The target is an Imm33-like domain-containing protein from Flavobacteriales.

Target sequence: MENQESGVLKRYIELQKLTCKKYNSDFTPIDEKFFIGISSNLELEPLNGLRHPKHGKMDGWYIWSGEWSDEDDFFKPLCLEHLIELKPEITKYLGLDIGFRFLTDKNGYEDVWFDENITELK

Starting minibinder sequence: SRPDLSKMSDSEILDYGKDLRNEAKRQGKDTSSFILNRPKFYFAVKDGDMDFVQEYIDALLALLAQ

Predicted structure:
């Protein structure tokens, strides 16, 4: 399966596969043509992510720092390359399958889990 | 026989809660309750909300005892 172009994402594929193996997830690579949802501030602790099914132009990954917010404009679309530039340390999680979530901080805490409740669009 | 949380660091409490959740999941227990919310536990530990932390740990220990 050699469809992924070289560059920044290629460097992270092996780390993504290792993370998937560690947490018993199928490896579900991001198609770089899709966008990731990010909060406007990624400098708070902890960093969080969750992956919904693909919808529209969105891959289904949503990444934020600090506390979750219900506000309509909390997430904005960002391309994968820009996210990797901003927060390379979470790129290893981005191959986790739909339904997976992560929470990590700069002190080395890492929690990865499957959340059945987010595997559905609606 | 739970550990004395007042003698544990934030990192130790976080890891303990994570280990309990993972063990409950391995045993097939239902960990979907909102009281077992992983981000709320994280913030409770960091903010020093020990009442919530204690309730959360106690809920996991009760789940494991079933």
């Amino acid at each position: 399966m050699e469809n992924q172009e070289s560059g920044v994402l290629k460097r992270y594929i092996e780390l993504q596969k290792l993370t998937c193996k560690k947490y018993n997830s199928d490896f579900t690579p991001i198609d770089e043509k899709f966008f990731i949802g990010i909060s406007s501030n990624l400098e708070l602790e902890p960093l969080n992510g969750l992956r919904h099914p693909k919808h529209g132009k969105m891959d289904g990954w949503y990444i934020w720092s600090g506390e979750w917010s219900d506000e309509d404009d909390f997430f904005k679309p960002l391309c994968l390359e820009h996210l990797i530039e901003l927060k390379p340390e979470i790129t290893k999680y981005l191959g986790l399958d739909i339904g997976f979530r992560f929470l990590t901080d700069k002190n080395g805490y890492e929690d990865v889990w499957f959340d059945e409740n987010i595997t559905e669009l609606k | 026989s739970r550990p004395d949380l007042s003698k544990m660091s934030d990192s130790e409490i976080l890891d303990y809660g994570k280990d309990l959740r993972n063990e409950a999941k391995r045993q097939g227990k239902d960990t979907s309750s909102f009281i077992l919310n992983r981000p709320k536990f994280y913030f409770a530990v960091k903010d020093g909300d020990m009442d919530f932390v204690q309730e959360y740990i106690d809920a996991l220990l009760a789940l494991l005892a079933q």

Every structure and binding effect described here is predicted by computation, not measured.

## Mutant 1: I35D

Problem: Is I35D a stronger predicted binder than the starting design, our first reference?

Solution: Yes, it is predicted to be stronger. Ile35, in the binder's second helix, has no lasting contact with the target. Asp35 makes backbone hydrogen bonds with target Arg101 and Trp113 and rests against Trp113 and Asp115. This fit seems to outweigh the like charge of Asp115 and a lost contact between binder Lys18 and target Tyr109. I35D becomes the reference.

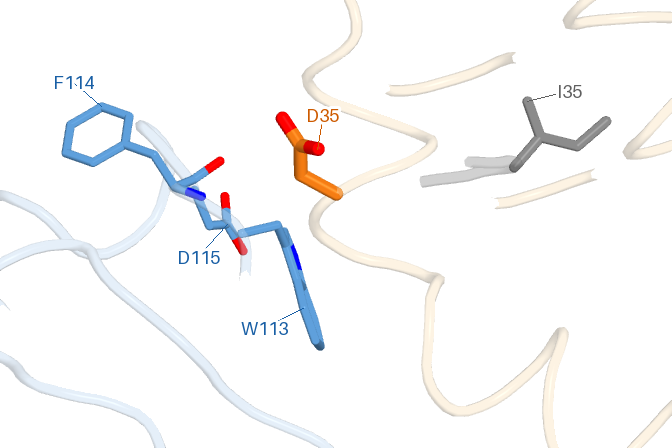
I35D near target Trp113, Phe114 and Asp115, with the old binder laid onto the new pose, the old side chain gray, the new one orange and target residues blue. Throughout, dashed lines are the polar contacts of just the one model drawn; the discussion ignores those that don't recur across predictions.

## Mutant 2: L36D

Problem: Does L36D retain less predicted affinity than the reference?

Solution: Yes, far less. Binder Leu36 only grazes target Arg101, Asp115 and Asn117. Asp36 hydrogen-bonds to Asn117, but brings another negative charge close to Asp115, and the pose shifts. Repulsion is a plausible cause. Leu36 stays.

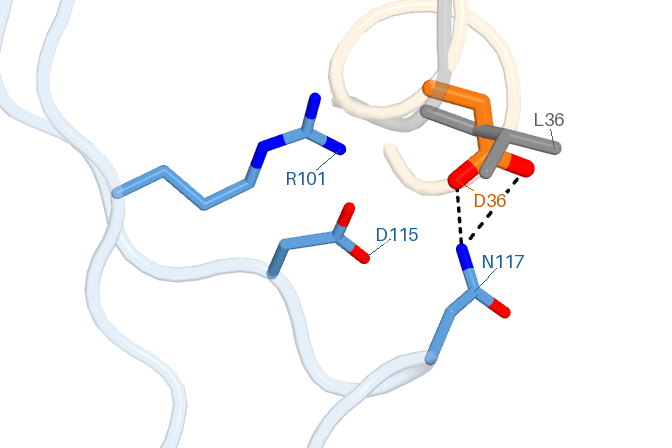
L36D with target Arg101, Asp115 and Asn117.

## Mutant 3: P39M

Problem: Evaluate how P39M affects predicted binding compared with the reference.

Solution: It probably matches the reference. Pro39, in the second helix, lies against target Leu103, and the longer methionine also reaches Pro46 and Asn48. Binder Lys18 regains target Tyr109, while binder Asp35 stops packing against Trp113, so gains and losses may cancel. Pro39 stays.

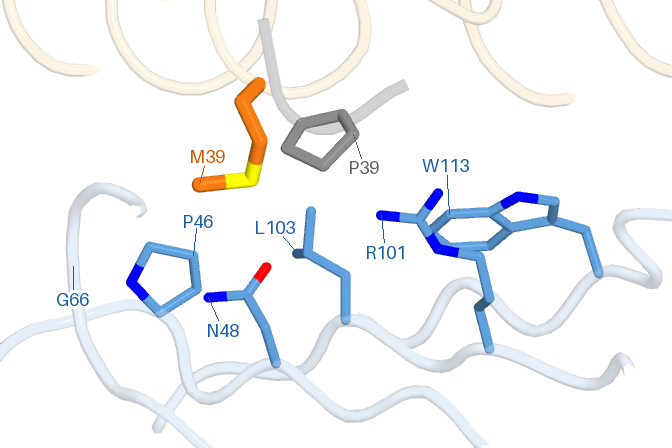
P39M with target residues including Pro46, Asn48 and Leu103.

## Mutant 4: K25E

Problem: Is predicted binding lost with K25E?

Solution: Yes, it declines sharply. Lys25, in the binder's first helix, hydrogen-bonds to the backbone of target Phe114. With Glu25, the binder cannot be placed reliably on the target. Glutamate cannot donate that bond and may be repelled by this acidic stretch of the target. Lys25 stays.

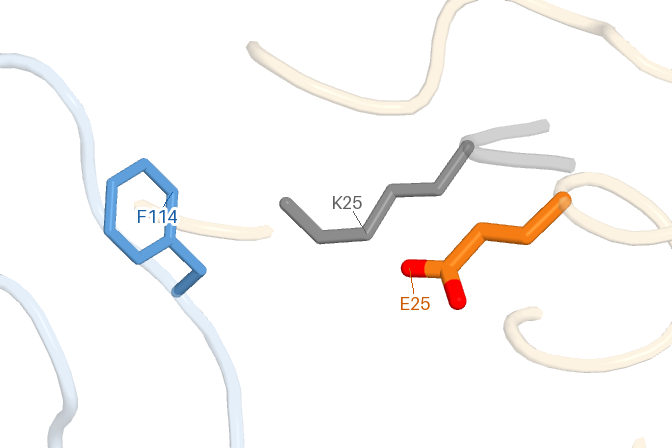
K25E with target Phe114.

## Mutant 5: L36E

Problem: Is L36E expected to bind more strongly than the reference?

Solution: No, it is predicted to be much weaker. Like leucine, Glu36 only brushes target Arg101, Asp115 and Asn117, so the contacts do not explain the drop. Both acids fare badly here, suggesting that the site disfavors negative charge or benefits from leucine's hydrophobicity. Leu36 stays.

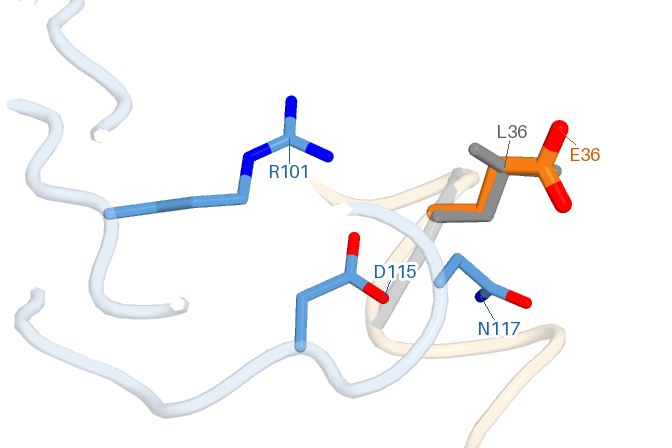
L36E with target Arg101, Asp115 and Asn117.

## Mutant 6: D35P

Problem: Does D35P keep less modelled affinity than the reference?

Solution: Yes, much less. Binder Asp35 makes backbone hydrogen bonds with target Arg101 and Trp113, whereas Pro35 hardly meets either residue. Proline has no backbone NH and a rigid ring, which may spoil the local fit. Asp35 stays.

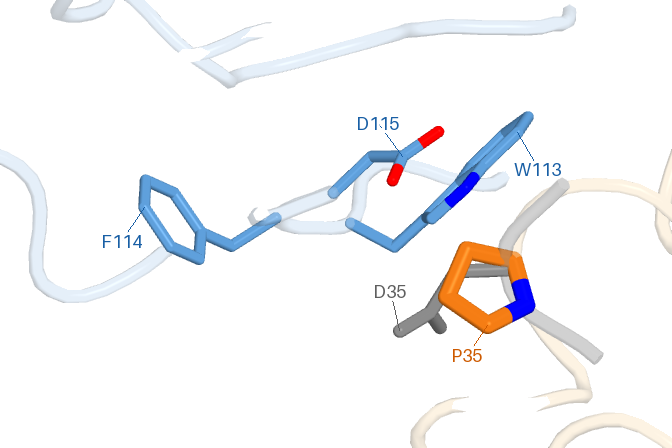
D35P with target Trp113, Phe114 and Asp115.

## Mutant 7: D35E

Problem: Evaluate the predicted effect of D35E relative to the reference.

Solution: It probably underperforms the reference by a wide margin. Glu35 keeps the charge but loses aspartate's hydrogen bonds and packing, leaving only a faint contact with target Trp113. One extra methylene appears to be too much for this site. Asp35 stays.

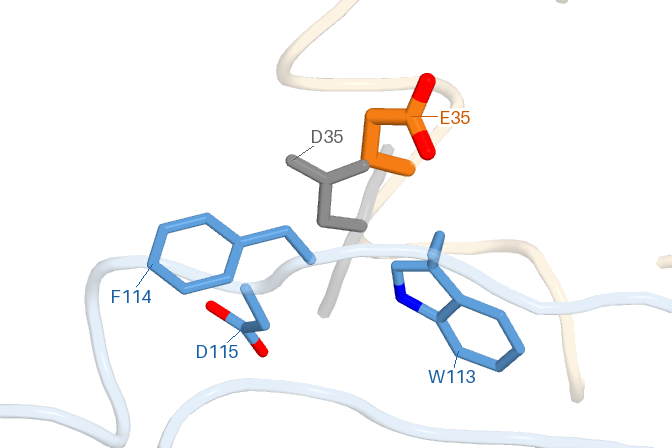
D35E with target Trp113, Phe114 and Asp115.

## Mutant 8: P39V

Problem: Is binding predicted to be lost with P39V?

Solution: Yes, it declines. Val39 keeps proline's contact with target Leu103 and adds one with Trp113, so the contacts alone give no reason for the loss. Proline's compact ring may shape this part of the binder better. Pro39 stays.

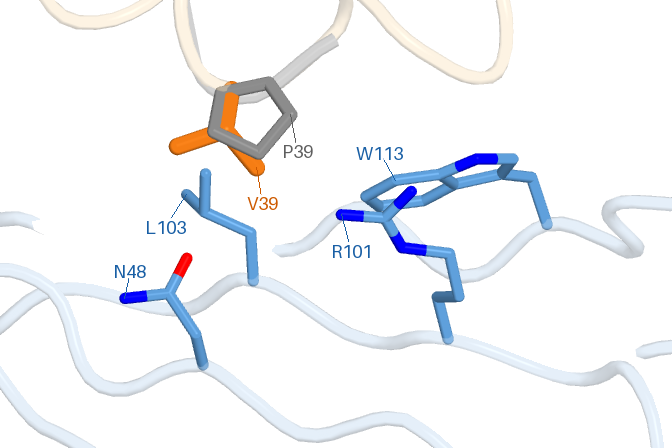
P39V with target Asn48, Arg101, Leu103 and Trp113.

## Mutant 9: F43K

Problem: Is F43K a stronger predicted binder than the reference?

Solution: Yes, stronger. Phe43, in the second helix, lies against target Pro46, Gly66 and Glu67. Lys43 keeps only the contact with Glu67 and forms a salt bridge to it. A polar side chain likely suits this charged loop better than a hydrophobic ring does. I35D/F43K becomes the reference.

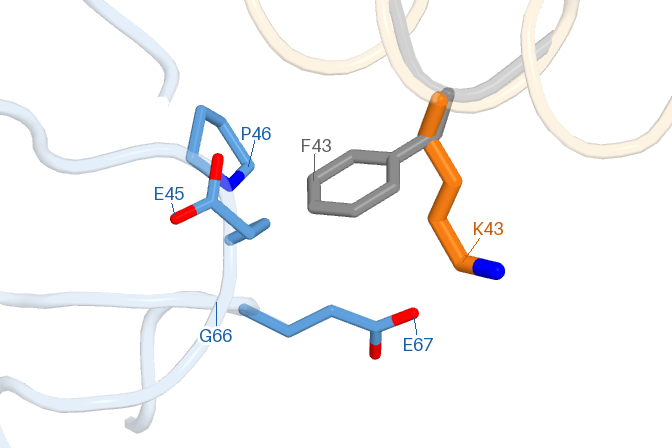
F43K with target Glu45, Pro46, Gly66 and Glu67.

## Mutant 10: K43V

Problem: Does K43V retain less computed affinity than the reference?

Solution: Yes, it retains less. Val43 still touches target Glu67, but without lysine's salt bridge. Elsewhere, binder Pro39 gains a contact with target Trp113, and binder Arg38 loses its hydrogen bond to Tyr109. As with phenylalanine, a nonpolar group seems a poor neighbor for Glu67. Lys43 stays.

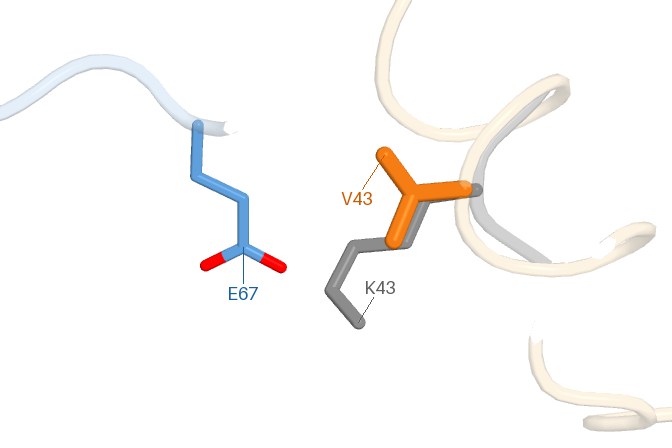
K43V with target Glu67.

## Mutant 11: P39M

Problem: Evaluate how P39M affects predicted binding now that the reference carries Lys43.

Solution: It probably underperforms the reference. Proline's packing against target Leu103 gives way to glancing contacts with Asn48, Trp64, Gly66, Trp68 and Leu103, although binder Leu14 gains a backbone hydrogen bond with target Tyr109. Methionine was neutral alongside Phe43, so its fit seems to depend on its neighbors. Pro39 stays.

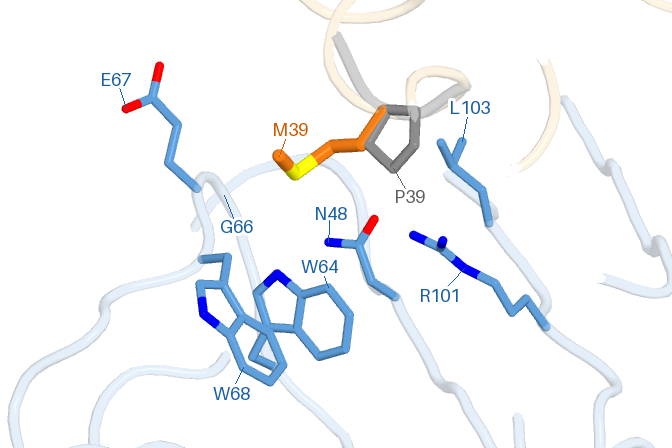
P39M with target residues including Asn48, Trp64, Gly66, Trp68 and Leu103.

## Mutant 12: Y42N

Problem: Is modelled binding lost with Y42N?

Solution: Yes, it falls steeply. Tyr42, in the second helix, nestles against target Pro46, Leu103, Asp105 and Tyr109 and hydrogen-bonds to Asp105. With Asn42, no dependable pose emerges. Asparagine is probably too small and polar to cover this largely hydrophobic patch. Tyr42 stays.

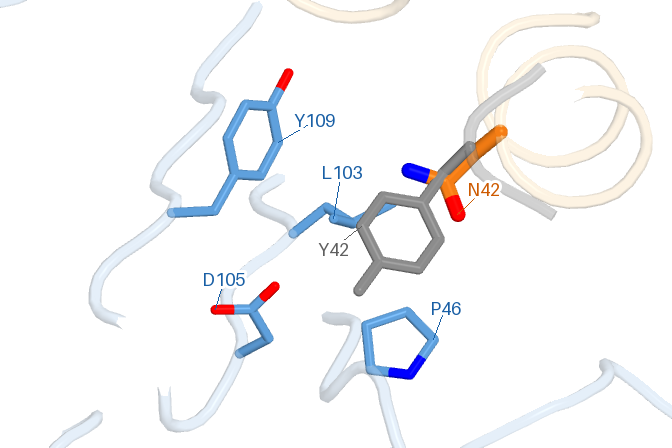
Y42N with target Pro46, Leu103, Asp105 and Tyr109.

## Mutant 13: K43D

Problem: Is K43D predicted to bind more strongly than the reference?

Solution: No, the two are about equivalent. Asp43 gives up lysine's packing and salt bridge with target Glu67 and merely skims Pro46. The bridge therefore looks dispensable. Since lysine and aspartate both fare better than phenylalanine or valine, polarity may matter more here than the sign of the charge. Lys43 stays.

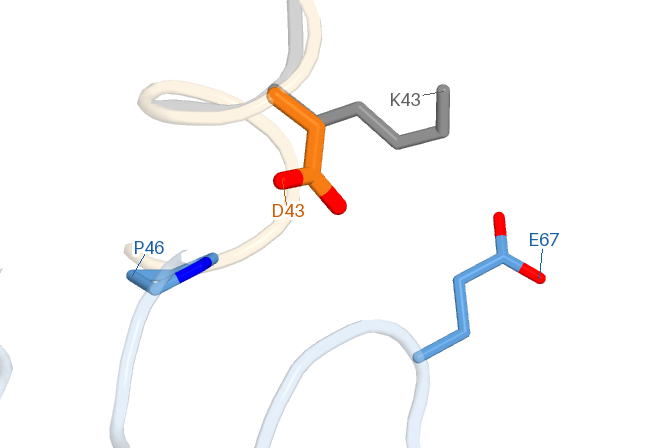
K43D with target Pro46 and Glu67.

## Mutant 14: Y42F

Problem: Does Y42F retain less predicted affinity than the reference?

Solution: No, it retains about the same. Phe42 loses the hydrogen bond to target Asp105 but keeps tyrosine's packing against Pro46, Leu103, Asp105 and Tyr109. This suggests that the ring does the work and the hydroxyl adds little. Tyr42 stays.

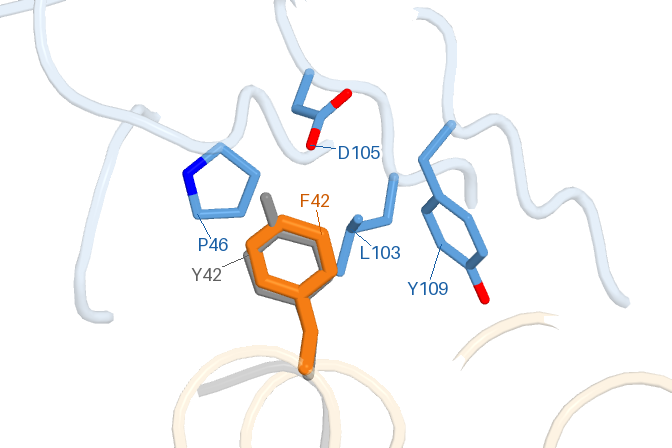
Y42F with target Pro46, Leu103, Asp105 and Tyr109.

## Mutant 15: Y42R

Problem: Evaluate how Y42R changes modelled binding compared with the reference.

Solution: It probably falls far below the reference. Arg42 still lies against target Pro46, Leu103 and Tyr109 and turns the Asp105 hydrogen bond into a salt bridge. Binder Pro39 also picks up target Trp113, while binder Arg38 loses its bond to Tyr109. A flexible, charged chain apparently cannot stand in for an aromatic ring here. Tyr42 stays.

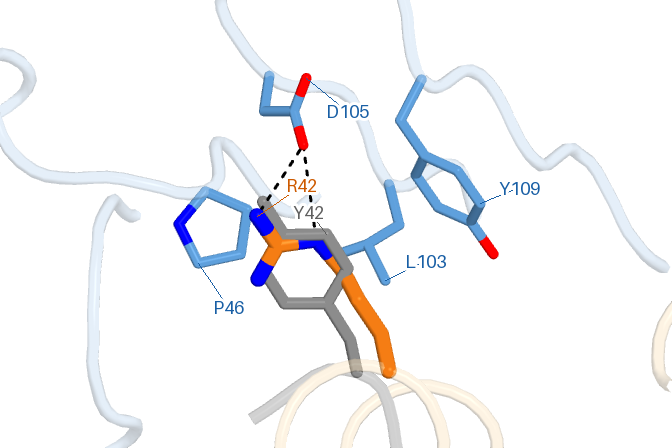
Y42R with target Pro46, Leu103, Asp105 and Tyr109.

## Mutant 16: R38N

Problem: Is predicted binding lost with R38N?

Solution: No, it is gained. Arg38, in the second helix, hydrogen-bonds to target Tyr109, forms a salt bridge with Asp111 and rests on Trp113. Asn38 keeps only the Trp113 contact and a hydrogen bond to Asp111, so the contacts do not account for the gain. A short, neutral side chain may fit more easily when binder Arg21 already pairs with Asp111. I35D/R38N/F43K becomes the reference.

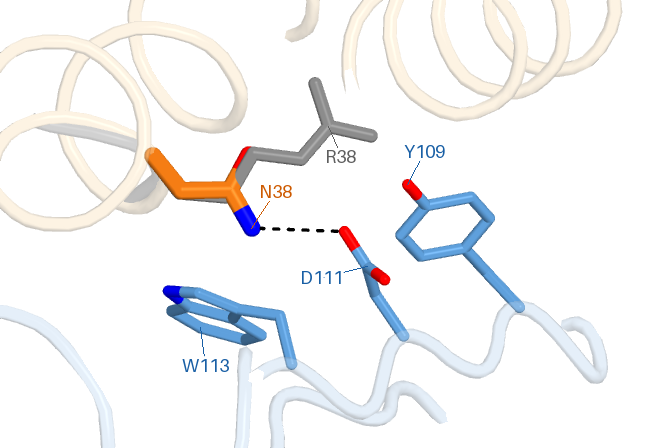
R38N with target Tyr109, Asp111 and Trp113.

## Mutant 17: D35N

Problem: Is D35N a stronger modelled binder than the reference?

Solution: No, far weaker. Asn35 removes the like-charge pairing with target Asp115, keeps aspartate's packing and its backbone bond with Trp113, and adds hydrogen bonds to Glu116 and the Phe114 backbone. However, its bond with Arg101 disappears, as do those from binder Lys25 to target Phe114 and binder Ser32 to target Asn117. Aspartate's size and charge together seem to support this network. Asp35 stays.

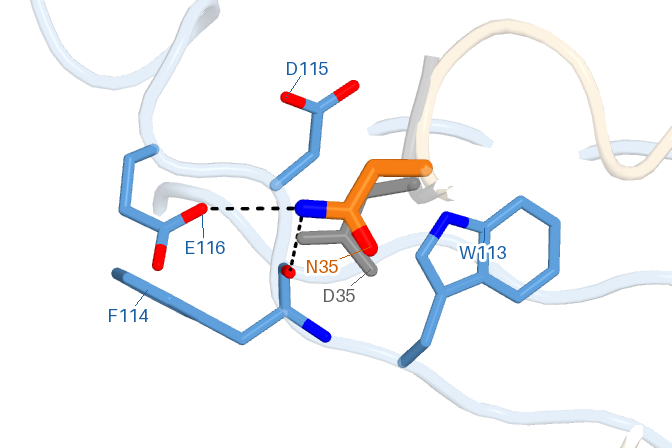
D35N with target Trp113, Phe114, Asp115 and Glu116.

## Mutant 18: S32R

Problem: Does S32R keep less predicted affinity than the reference?

Solution: No, about the same. Ser32, in the second helix, makes a backbone hydrogen bond with Asn117 in a target loop. Arg32 preserves it and also leans on Glu116. A bond made through the backbone plausibly leaves the side chain free to vary. Ser32 stays.

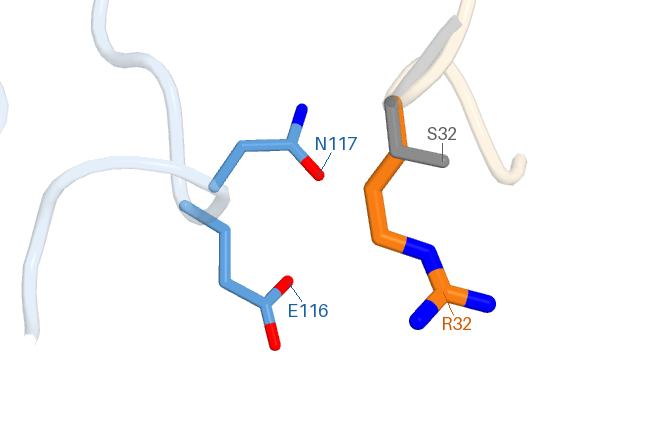
S32R with target Glu116 and Asn117.

## Mutant 19: R21L

Problem: Evaluate the effect of R21L on predicted binding relative to the reference.

Solution: It probably underperforms the reference heavily. Arg21, in the first helix, forms a salt bridge with target Asp111 and lies against Trp113, whereas Leu21 holds no stable contact. Binder Pro39 also trades target Leu103 for Trp113, and binder Asp30 comes near the like-charged target Glu116. Leucine likely lacks both the reach and the charge for this site. Arg21 stays.

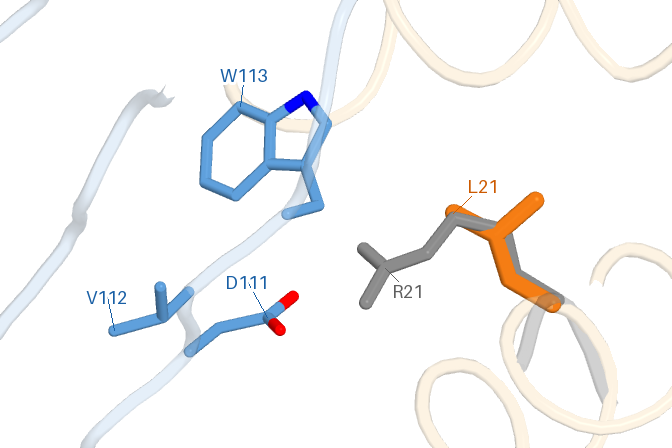
R21L with target Asp111, Val112 and Trp113.

## What this target wants from a binder

The best design is I35D/R38N/F43K. It is predicted to bind far better than the starting design, and its interface is modelled with confidence.

Final sequence: SRPDLSKMSDSEILDYGKDLRNEAKRQGKDTSSFDLNNPKFYKAVKDGDMDFVQEYIDALLALLAQ

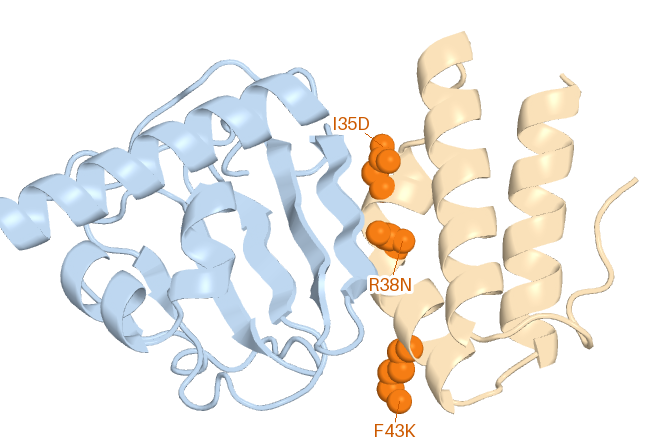
The whole final complex, with the target pale blue, the binder pale orange and the side chains that differ from the start shown as orange spheres.

The predictions favor two binder helices set against the target's strands, chiefly Arg101 to Asp105 and Tyr109 to Asp115. On the first helix, they favor long, positive side chains: Arg21 for target Asp111 and Trp113, and Lys25 for the Phe114 backbone. Binder Leu14 and Lys18 also touch target Tyr109, but neither is tested by mutation.

On the second helix, the predictions favor an aromatic ring at 42, either tyrosine or phenylalanine, over the patch around target Pro46, Leu103 and Tyr109. They prefer aspartate at 35, where even glutamate and asparagine fare far worse, along with leucine at 36, asparagine rather than arginine at 38, and proline at 39. Position 43 accepts a polar residue of either charge, and position 32 accepts serine or arginine.

The predictions argue against acids at 25 or 36, leucine at 21, hydrophobic residues at 43 and the loss of the ring at 42. They also caution against judging a mutation by its new contacts alone, since a side chain can add a hydrogen bond or salt bridge and still lower predicted affinity.